Substitutions in a minibinder against a bacterial cupin domain-containing protein

Target sequence: MTGSAKATVFIDNEKVIVTEYRFGVGDNTGWHRHGHDYVVVPLMDGKVKLVTKDGDSIAEMKKGVPYFRSEGVEHDVINANDGEYAFIEIELK

Starting minibinder, 85 residues: SDLIEEMLDFFLEILEKAKGNPKLKELAAMFAAYIALFLDRRREIEEEEDEEEREELMEELMEDAKEAFEFIMEEFEELLEEEEE

This is the structural model for those sequences.
């Protein structure tokens, strides 16, 4: 079964947008382009499949180990785990 | 304003000061992780059906968040002092 990740906006103010993305098995974000620099914080260990114009890759994620990305990243993000997966994005306006 | 929004404001202050300073950037990353994990835990606690258990867990979470915030503030001050000559 595949579907769309559930996005829950925790905070959206003049400085930041804080959104949780929660994926069932095989769920994806859909193709999107990031309009802000952002920080991703994995909420559990796991992996995601990143689909880009230049090909696909697997990203390994560690709970609580954040990473920064620049605006302009364009991809689809797919849950590649055997169960639920989640992370929080902090977008920097 | 609530505690998490205060923490996010401080996180942004660290990021602003962190330009060209890898130790401050690392601190900002650590704080971002704390904030995200507290938000996720708060969401989980809100799903607890037992009112007494929910209240106890929420009180514990708020205490943990305050301790993390205080730790980050102290580290920030120490790292800023290291930059001064």
């Amino acid at each position: 079964m595949t579907g769309s990740a559930k996005a829950t906006v925790f905070i959206d103010n003049e400085k930041v947008i804080v959104t949780e993305y929660r994926f069932g098995v095989g769920d994806n974000t859909g193709w999107h382009r990031h309009g802000h620099d952002y920080v991703v914080v994995p909420l559990m260990d796991g992996k995601v499949k990143l689909v880009t114009k230049d090909g696909d890759s697997i990203a390994e994620m560690k709970k609580g180990v954040p990473y920064f990305r620049s605006e302009g990243v364009e991809h689809d993000v797919i849950n590649a785990n055997d169960g639920e997966y989640a992370f929080i994005e902090i977008e920097l306006k | 304003s609530d505690l998490i929004e205060e923490m996010l404001d401080f996180f942004l202050e660290i990021l602003e000061k962190a330009k060209g300073n890898p130790k401050l950037k690392e601190l900002a990353a650590m704080f971002a992780a704390y904030i995200a994990l507290f938000l996720d835990r708060r969401r989980e606690i809100e799903e607890e059906e037992d009112e007494e258990e929910r209240e106890e867990l929420m009180e514990e979470l708020m205490e943990d968040a305050k301790e993390a915030f205080e730790f980050i503030m102290e580290e920030f001050e120490e790292l800023l002092e290291e930059e001064e000559e």

The site on this cupin domain-containing protein lay mostly on beta strands. Target Val16, Val18, Val39, Val41, Ile88, Ile90 and Leu92 formed a hydrophobic patch, bordered by Phe10, Phe68 and the charged Lys15, Glu20 and Arg22. The binder laid helices 1 and 2 across it. All structures and binding effects here were computed from a model's assessment of the interface, and none was measured. Each round started from the incumbent, the best design up to that point.

Round 1 changed binder Asp40 to Lys and Arg43 to Leu, and the variant ranked far worse. On helix 2, Asp40 had formed a salt bridge with target Arg22, and Arg43 another with target Glu20, although each also sat near a like charge. Afterwards the binder could not be placed reliably. Breaking this complementary charge pattern was the likely cause, but the two substitutions were not separated.

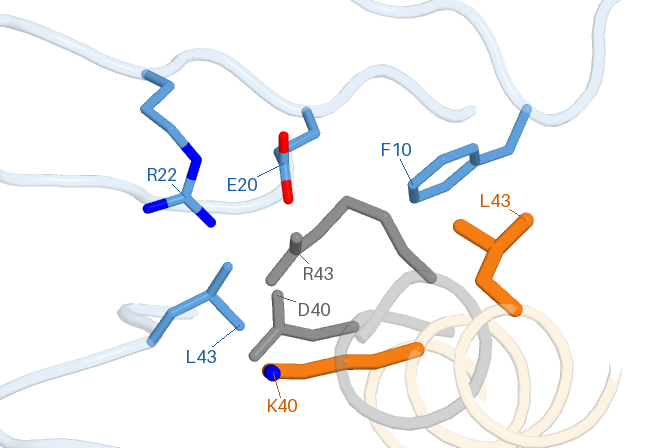
Binder Asp40 to Lys and Arg43 to Leu, with old side chains in gray, new ones in orange, and target Phe10, Glu20, Arg22 and Leu43 in blue. Each close-up shows one of several predicted models, with close polar atoms joined by dashes; the discussion ignores those that don't recur across predictions.

In round 2, binder Asp9 went to Glu and Leu12 to Gln, with a strongly negative predicted effect. On helix 1, Asp9 had paired with target Lys15, while Leu12 had rested against target Lys15 and Val16. No dependable complex emerged. The longer acid may have misplaced the charge, or the polar Gln may have suited Val16 poorly.

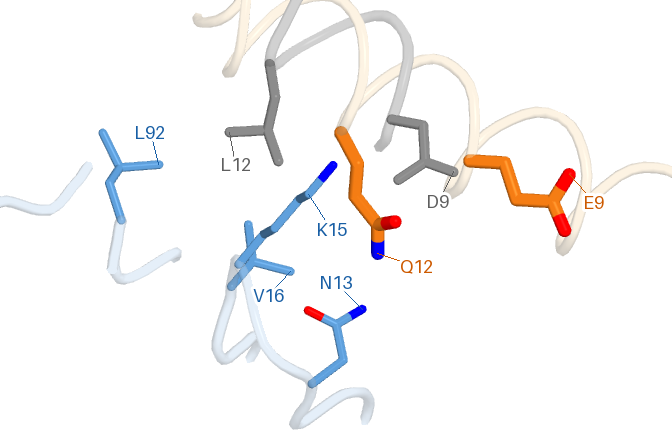
Binder Leu12 to Gln and Asp9 to Glu, near target Asn13, Lys15, Val16 and Leu92.

Round 3 tried binder Ala36 to Trp, which underperformed badly in silico. The methyl group of this helix 2 alanine had fitted against target Val41 and Ile88. With Trp the binding mode became uncertain, suggesting that there was no room for an indole ring.

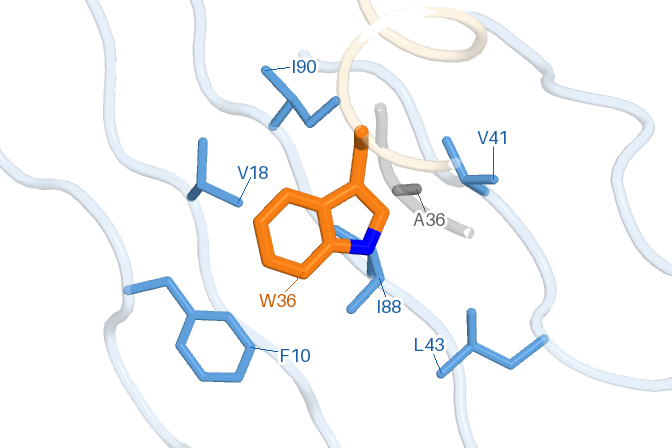
Binder Ala36 to Trp, among target Phe10, Val18, Val41, Leu43, Ile88 and Ile90.

Binder Leu37 to Trp, in round 4, ranked far worse. Leu37 had leaned from helix 2 onto Lys63 in a target loop, and the variant had no trustworthy placement. The large, rigid ring probably fitted that loop less well than leucine did.

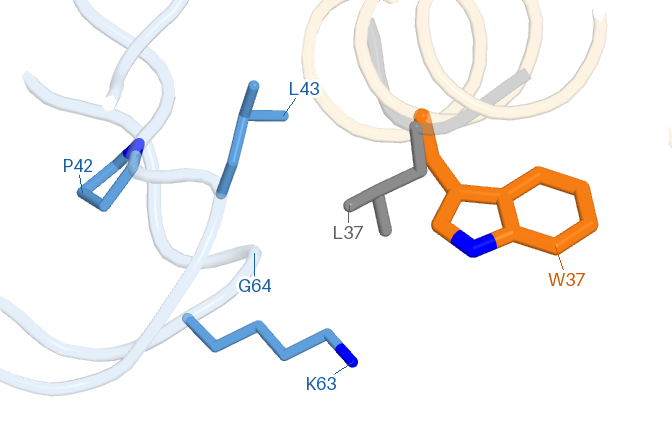
Binder Leu37 to Trp, beside target Pro42, Leu43, Lys63 and Gly64.

Round 5 combined binder Glu13 to Asp with Glu56 to Arg. The predicted effect was positive, and this became the incumbent. Neither position, on helix 1 and helix 3 respectively, touched the target consistently before or after, so the contacts did not explain the gain.

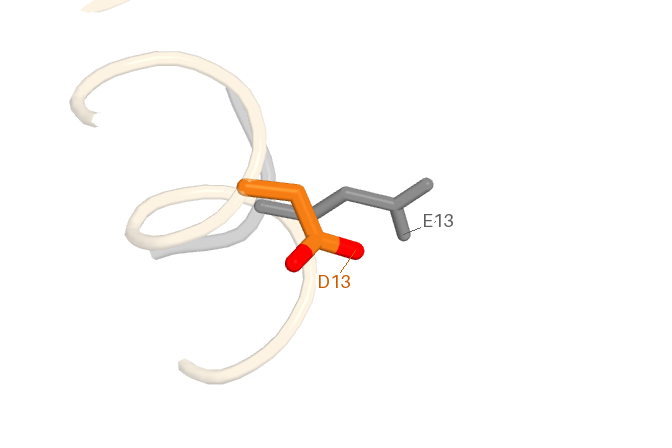
Binder Glu13 to Asp, with no target residue close enough to draw.

Round 6 changed binder Glu16 to Lys and Glu46 to Met. The variant outperformed the incumbent in silico, and both substitutions were kept. These positions on helices 1 and 2 had no lasting target contact in either form. Like the previous round, this one made a very acidic binder less negative, which might have suited a target that was also acidic overall, though that was only an inference.

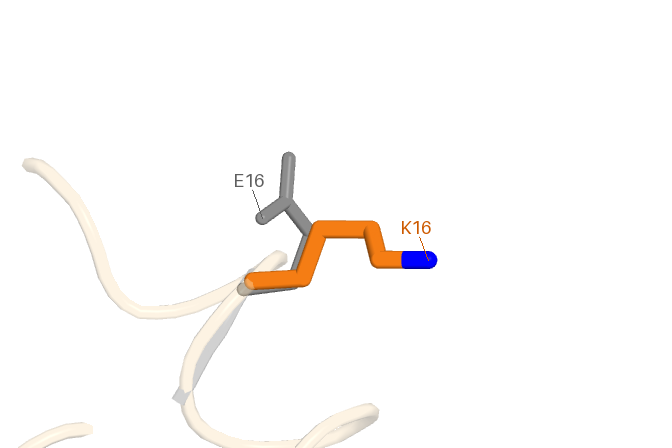
Binder Glu16 to Lys, with no target residue within drawing range.

In round 7, binder Phe11 to Ile and Leu12 to Tyr together ranked worse. Phe11 on helix 1 had lain against target Leu92, whereas Ile found no regular partner. Tyr12 retained target Lys15 and Val16, reached Leu92 and Lys93, and hydrogen bonded to the Lys93 backbone. Elsewhere, binder Asp13 gained a salt bridge to target Lys15, and binder Ala33 left target Gly64. The added contacts did not make a better design, perhaps because losing the Phe ring cost more.

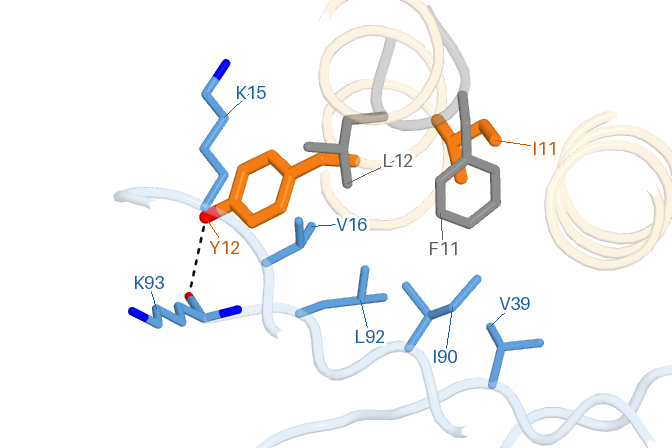
Binder Leu12 to Tyr and Phe11 to Ile, with target Lys15, Val16, Val39, Ile90, Leu92 and Lys93.

Round 8 tested binder Leu12 to Ala alone, and the predicted effect was negative. Ala still met target Lys15 but no longer Val16, which binder Leu8 picked up. Binder Glu5 gained a hydrogen bond to target Asn13, but binder Asp9 traded its salt bridge with Lys15 for simple contact, and binder Ala33 lost target Pro66. With these neighbors, shortening residue 12 apparently gave up more than the rearrangement recovered.

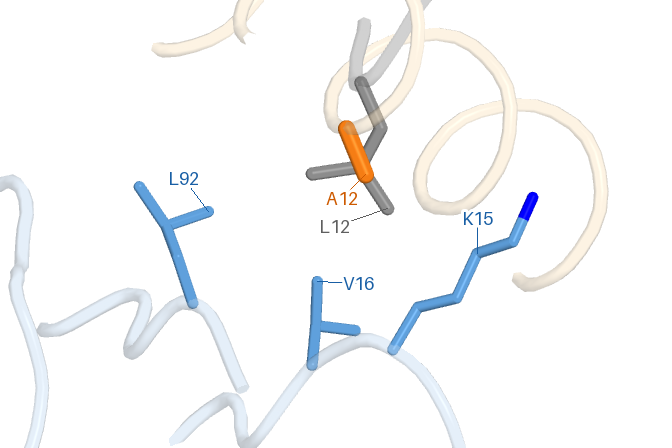
Binder Leu12 to Ala, facing target Lys15, Val16 and Leu92.

Round 9 brought binder Ile4 to Glu, Leu12 to Phe, Leu15 to Ile and Asp40 to Thr, and it ranked far worse. Ile4 had only grazed target Ile11, but Leu12 had covered target Lys15 and Val16, Leu15 had met target Phe68 and Leu92, and Asp40 had paired with target Arg22. The modelled complex was too uncertain to interpret, and no single substitution could be blamed.

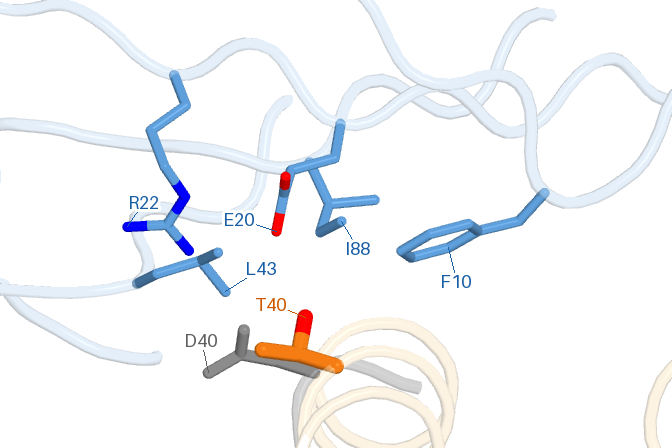
Binder Asp40 to Thr, near target Phe10, Glu20, Arg22, Leu43 and Ile88.

Binder Ala36 to Asp followed in round 10, with a large negative predicted effect. The fit against target Val41 and Ile88 gave way to an unreliable docking. Asp is larger than Ala and costly to strip of water, so both crowding and a buried charge plausibly contributed.

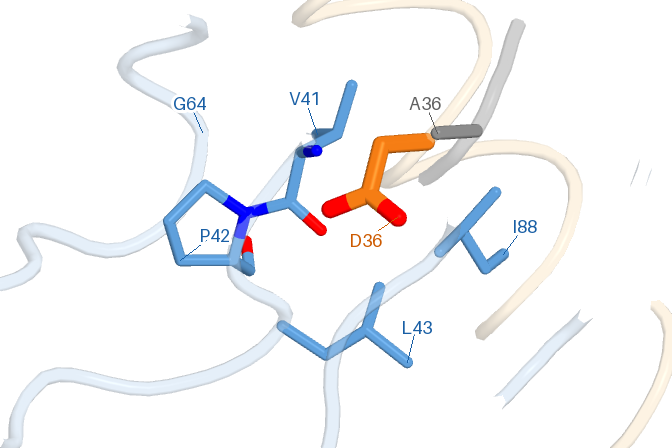
Binder Ala36 to Asp, laid onto the earlier design's pose, with target Val41, Pro42, Leu43, Gly64 and Ile88.

Round 11 paired binder Ala36 to Val with Leu39 to Pro and underperformed by a wide margin in silico. Ala36 had nestled against target Val41 and Ile88, and Leu39 against target Phe10, but the variant found no convincing position. Proline lacks the backbone NH that a helix uses for hydrogen bonding and may have distorted helix 2. Val may also have been too bulky, although this pair could not establish that.

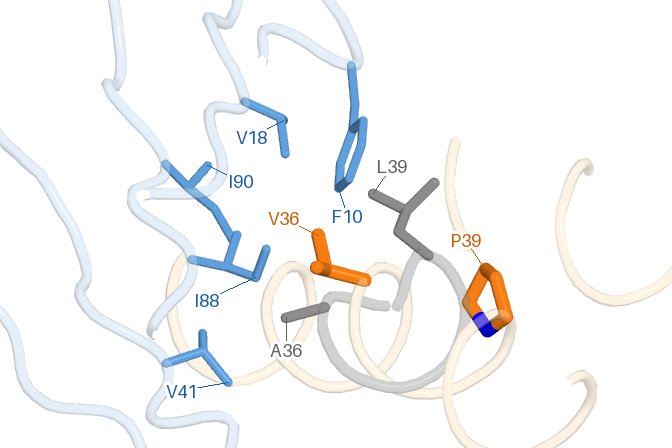
Binder Ala36 to Val and Leu39 to Pro, with target Phe10, Val18, Val41, Ile88 and Ile90.

In round 12, binder Phe38 to His ranked better and was carried forward. Neither side chain at this helix 2 position engaged the target steadily, and the only contact change was that binder Leu15 lost target Leu92. The interface offered no explanation for the improvement.

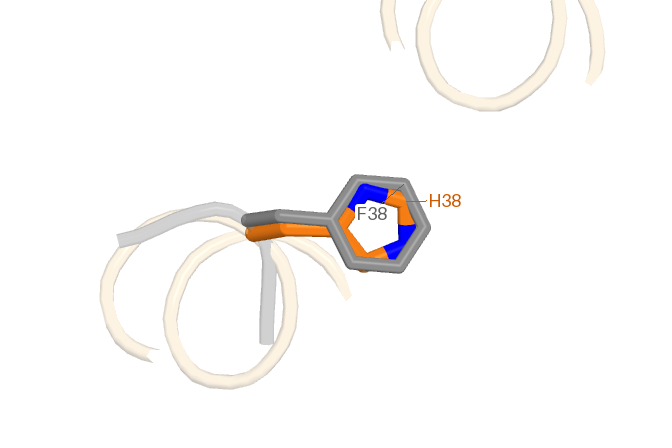
Binder Phe38 to His, with no target residue near enough to show.

Round 13 changed binder Leu8 to Ala, Asp9 to Asn, Leu12 to Ala and Ala68 to Val. The predicted effect was positive, and all four entered the incumbent. Where the leucines had made firm contact, Ala8 only brushed target Ile11, Val16 and Val18, and Ala12 target Val16 and Leu92. Asn9 gave up the salt bridge but stayed against target Lys15 and hydrogen bonded to target Asn13. Residue 68, on helix 3, remained outside the interface.

Binder Glu5 also gained target Ile11 and a hydrogen bond to Asn13, and binder Phe11 reached target Val39, while binder Ala33 and Arg43 lost target Pro66 and Phe10 respectively. Since Leu12 to Ala had ranked worse alone, its cost seemed to be offset or removed by the other changes. Trimming both leucines may have let helix 1 settle differently.

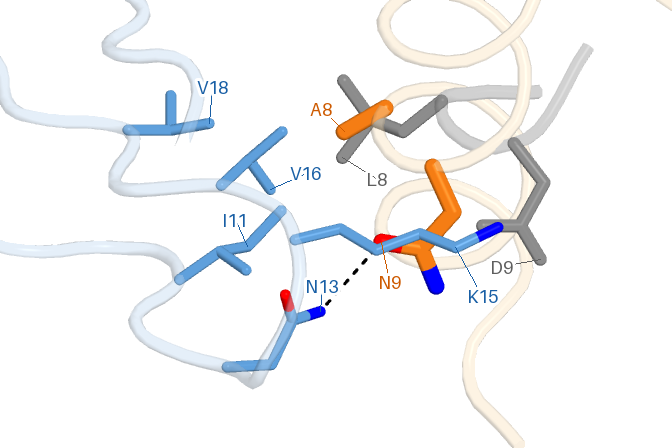
Binder Leu8 to Ala and Asp9 to Asn, with target Ile11, Asn13, Lys15, Val16 and Val18.

Round 14 tried binder Glu5 to Asp, Ala33 to Asp, Asp40 to Glu and Arg43 to His, which together ranked far worse. The shorter Asp5 lost the hydrogen bond to target Asn13. Ala33 had sat against target Gly64, whereas Asp33 held a charge loosely near target Val41, Gly64 and Pro66. Glu40 preserved the salt bridge to target Arg22, but His43 lost contact with that arginine, and binder Leu37 left target Lys63. Several losses probably added up.

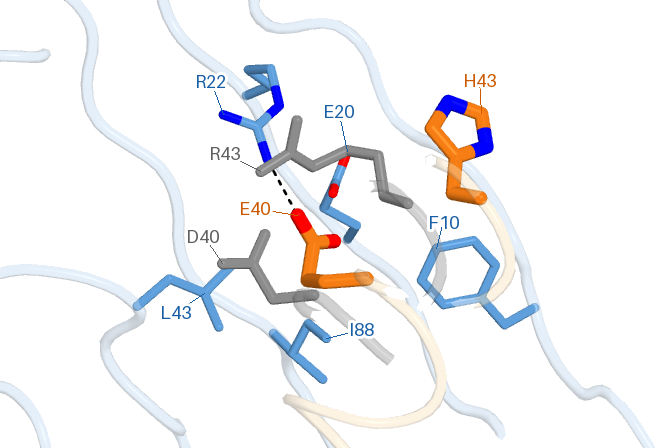
Binder Asp40 to Glu and Arg43 to His, near target Phe10, Glu20, Arg22, Leu43 and Ile88.

For round 15, binder Asn9 to Asp and Ala33 to Leu, the predicted effect was strongly negative. Both kept their partners, target Asn13 and Lys15 for residue 9 and target Gly64 for residue 33. Farther along helix 2, however, binder Leu37 and Arg43 came away from target Lys63 and Arg22. The larger Leu may have propped the helix up, though a contribution from Asp9 could not be excluded.

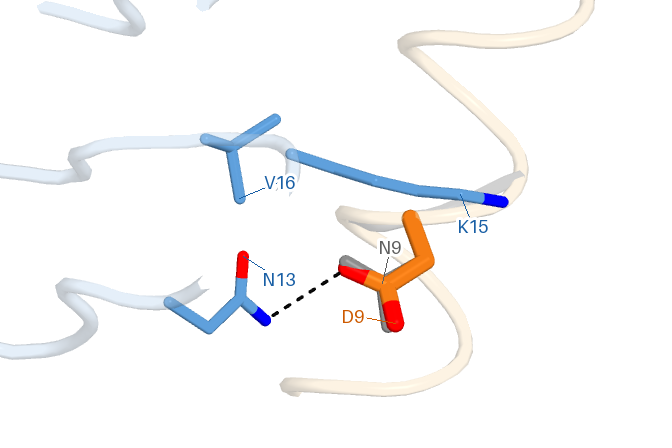
Binder Asn9 to Asp, beside target Asn13, Lys15 and Val16.

Round 16 changed binder Lys16 to Ala and Ala32 to Leu, and the variant greatly underperformed in silico. Ala16 lost a faint contact with target Lys93. On helix 2, Ala32 had skimmed target Val39, Val41 and Ile90. Leu pressed against Ile90, while binder Phe11 lost target Val39 and Ile90 and binder Leu15 lost target Phe68. The extra bulk may have displaced helix 1 from the hydrophobic patch.

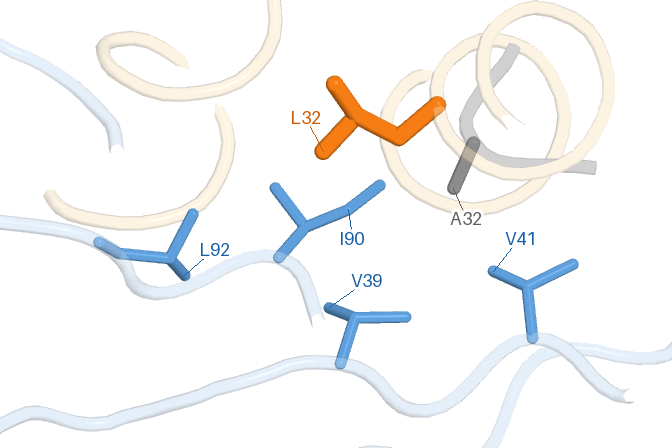
Binder Ala32 to Leu, facing target Val39, Val41, Ile90 and Leu92.

Round 17 combined binder Glu5 to Gln, Phe11 to His, Ala29 to Thr and Ile35 to His, and it ranked far worse. Gln5 preserved the contacts of Glu, but His11 held only target Ile90, losing Val39 and Leu92. On helix 2, residue 29 moved from target Phe68 to Pro66, and the light contact of residue 35 shifted from target Ile90 to Ile11 and Val18. Polar histidines over a hydrophobic surface were a plausible cause, though neither was tested alone.

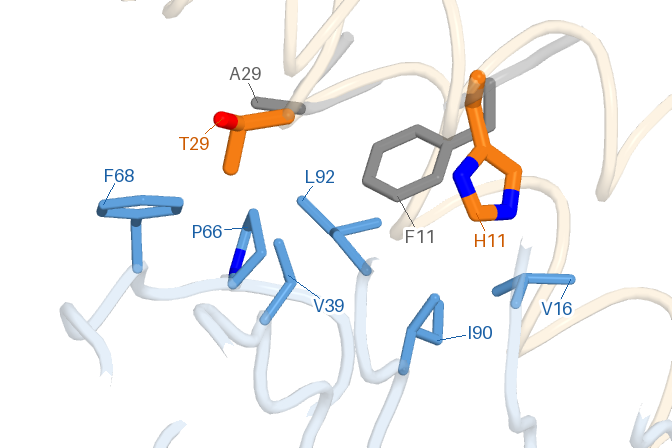
Binder Phe11 to His and Ala29 to Thr, with target Val16, Val39, Pro66, Phe68, Ile90 and Leu92.

The best design overall came from round 13. It ranked far better than the start and had a confidently predicted interface. It carried Leu8 to Ala, Asp9 to Asn, Leu12 to Ala, Glu13 to Asp, Glu16 to Lys, Phe38 to His, Glu46 to Met, Glu56 to Arg and Ala68 to Val.

Final sequence: SDLIEEMANFFADILKKAKGNPKLKELAAMFAAYIALHLDRRREIMEEEDEEERERLMEELMEDAKEVFEFIMEEFEELLEEEEE

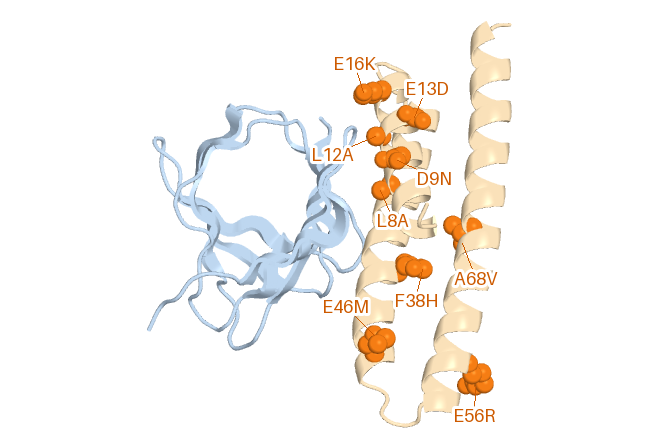
The whole final complex, with the target in pale blue, the binder in pale orange, and side chains that differ from the start as orange spheres.

Against this target, the predictions favored hydrophobic cover from helix 1, with binder Phe11 over target Val39, Ile90 and Leu92, and binder Leu15 against target Phe68 and Leu92. Polar side chains suited the neighboring loop, where binder Glu5 and Asn9 hydrogen bonded to target Asn13 and binder Asp13 ended up paired with target Lys15. Alanines at binder positions 8 and 12 were favored only as part of a combination.

On helix 2, the predictions favored a small residue at 36, facing target Val41 and Ile88, and less certainly at 29, 32 and 33. The best design also kept Leu37 against target Lys63, Leu39 against target Phe10, and Asp40 and Arg43 beside target Arg22, with Asp40 forming the salt bridge. The predictions argued against bulk or charge at those alanines, Trp at 37, and combinations that put proline in the helix, replaced Phe11 or removed the acid at 40. Positions outside the interface also yielded predicted gains, for reasons the contacts did not reveal.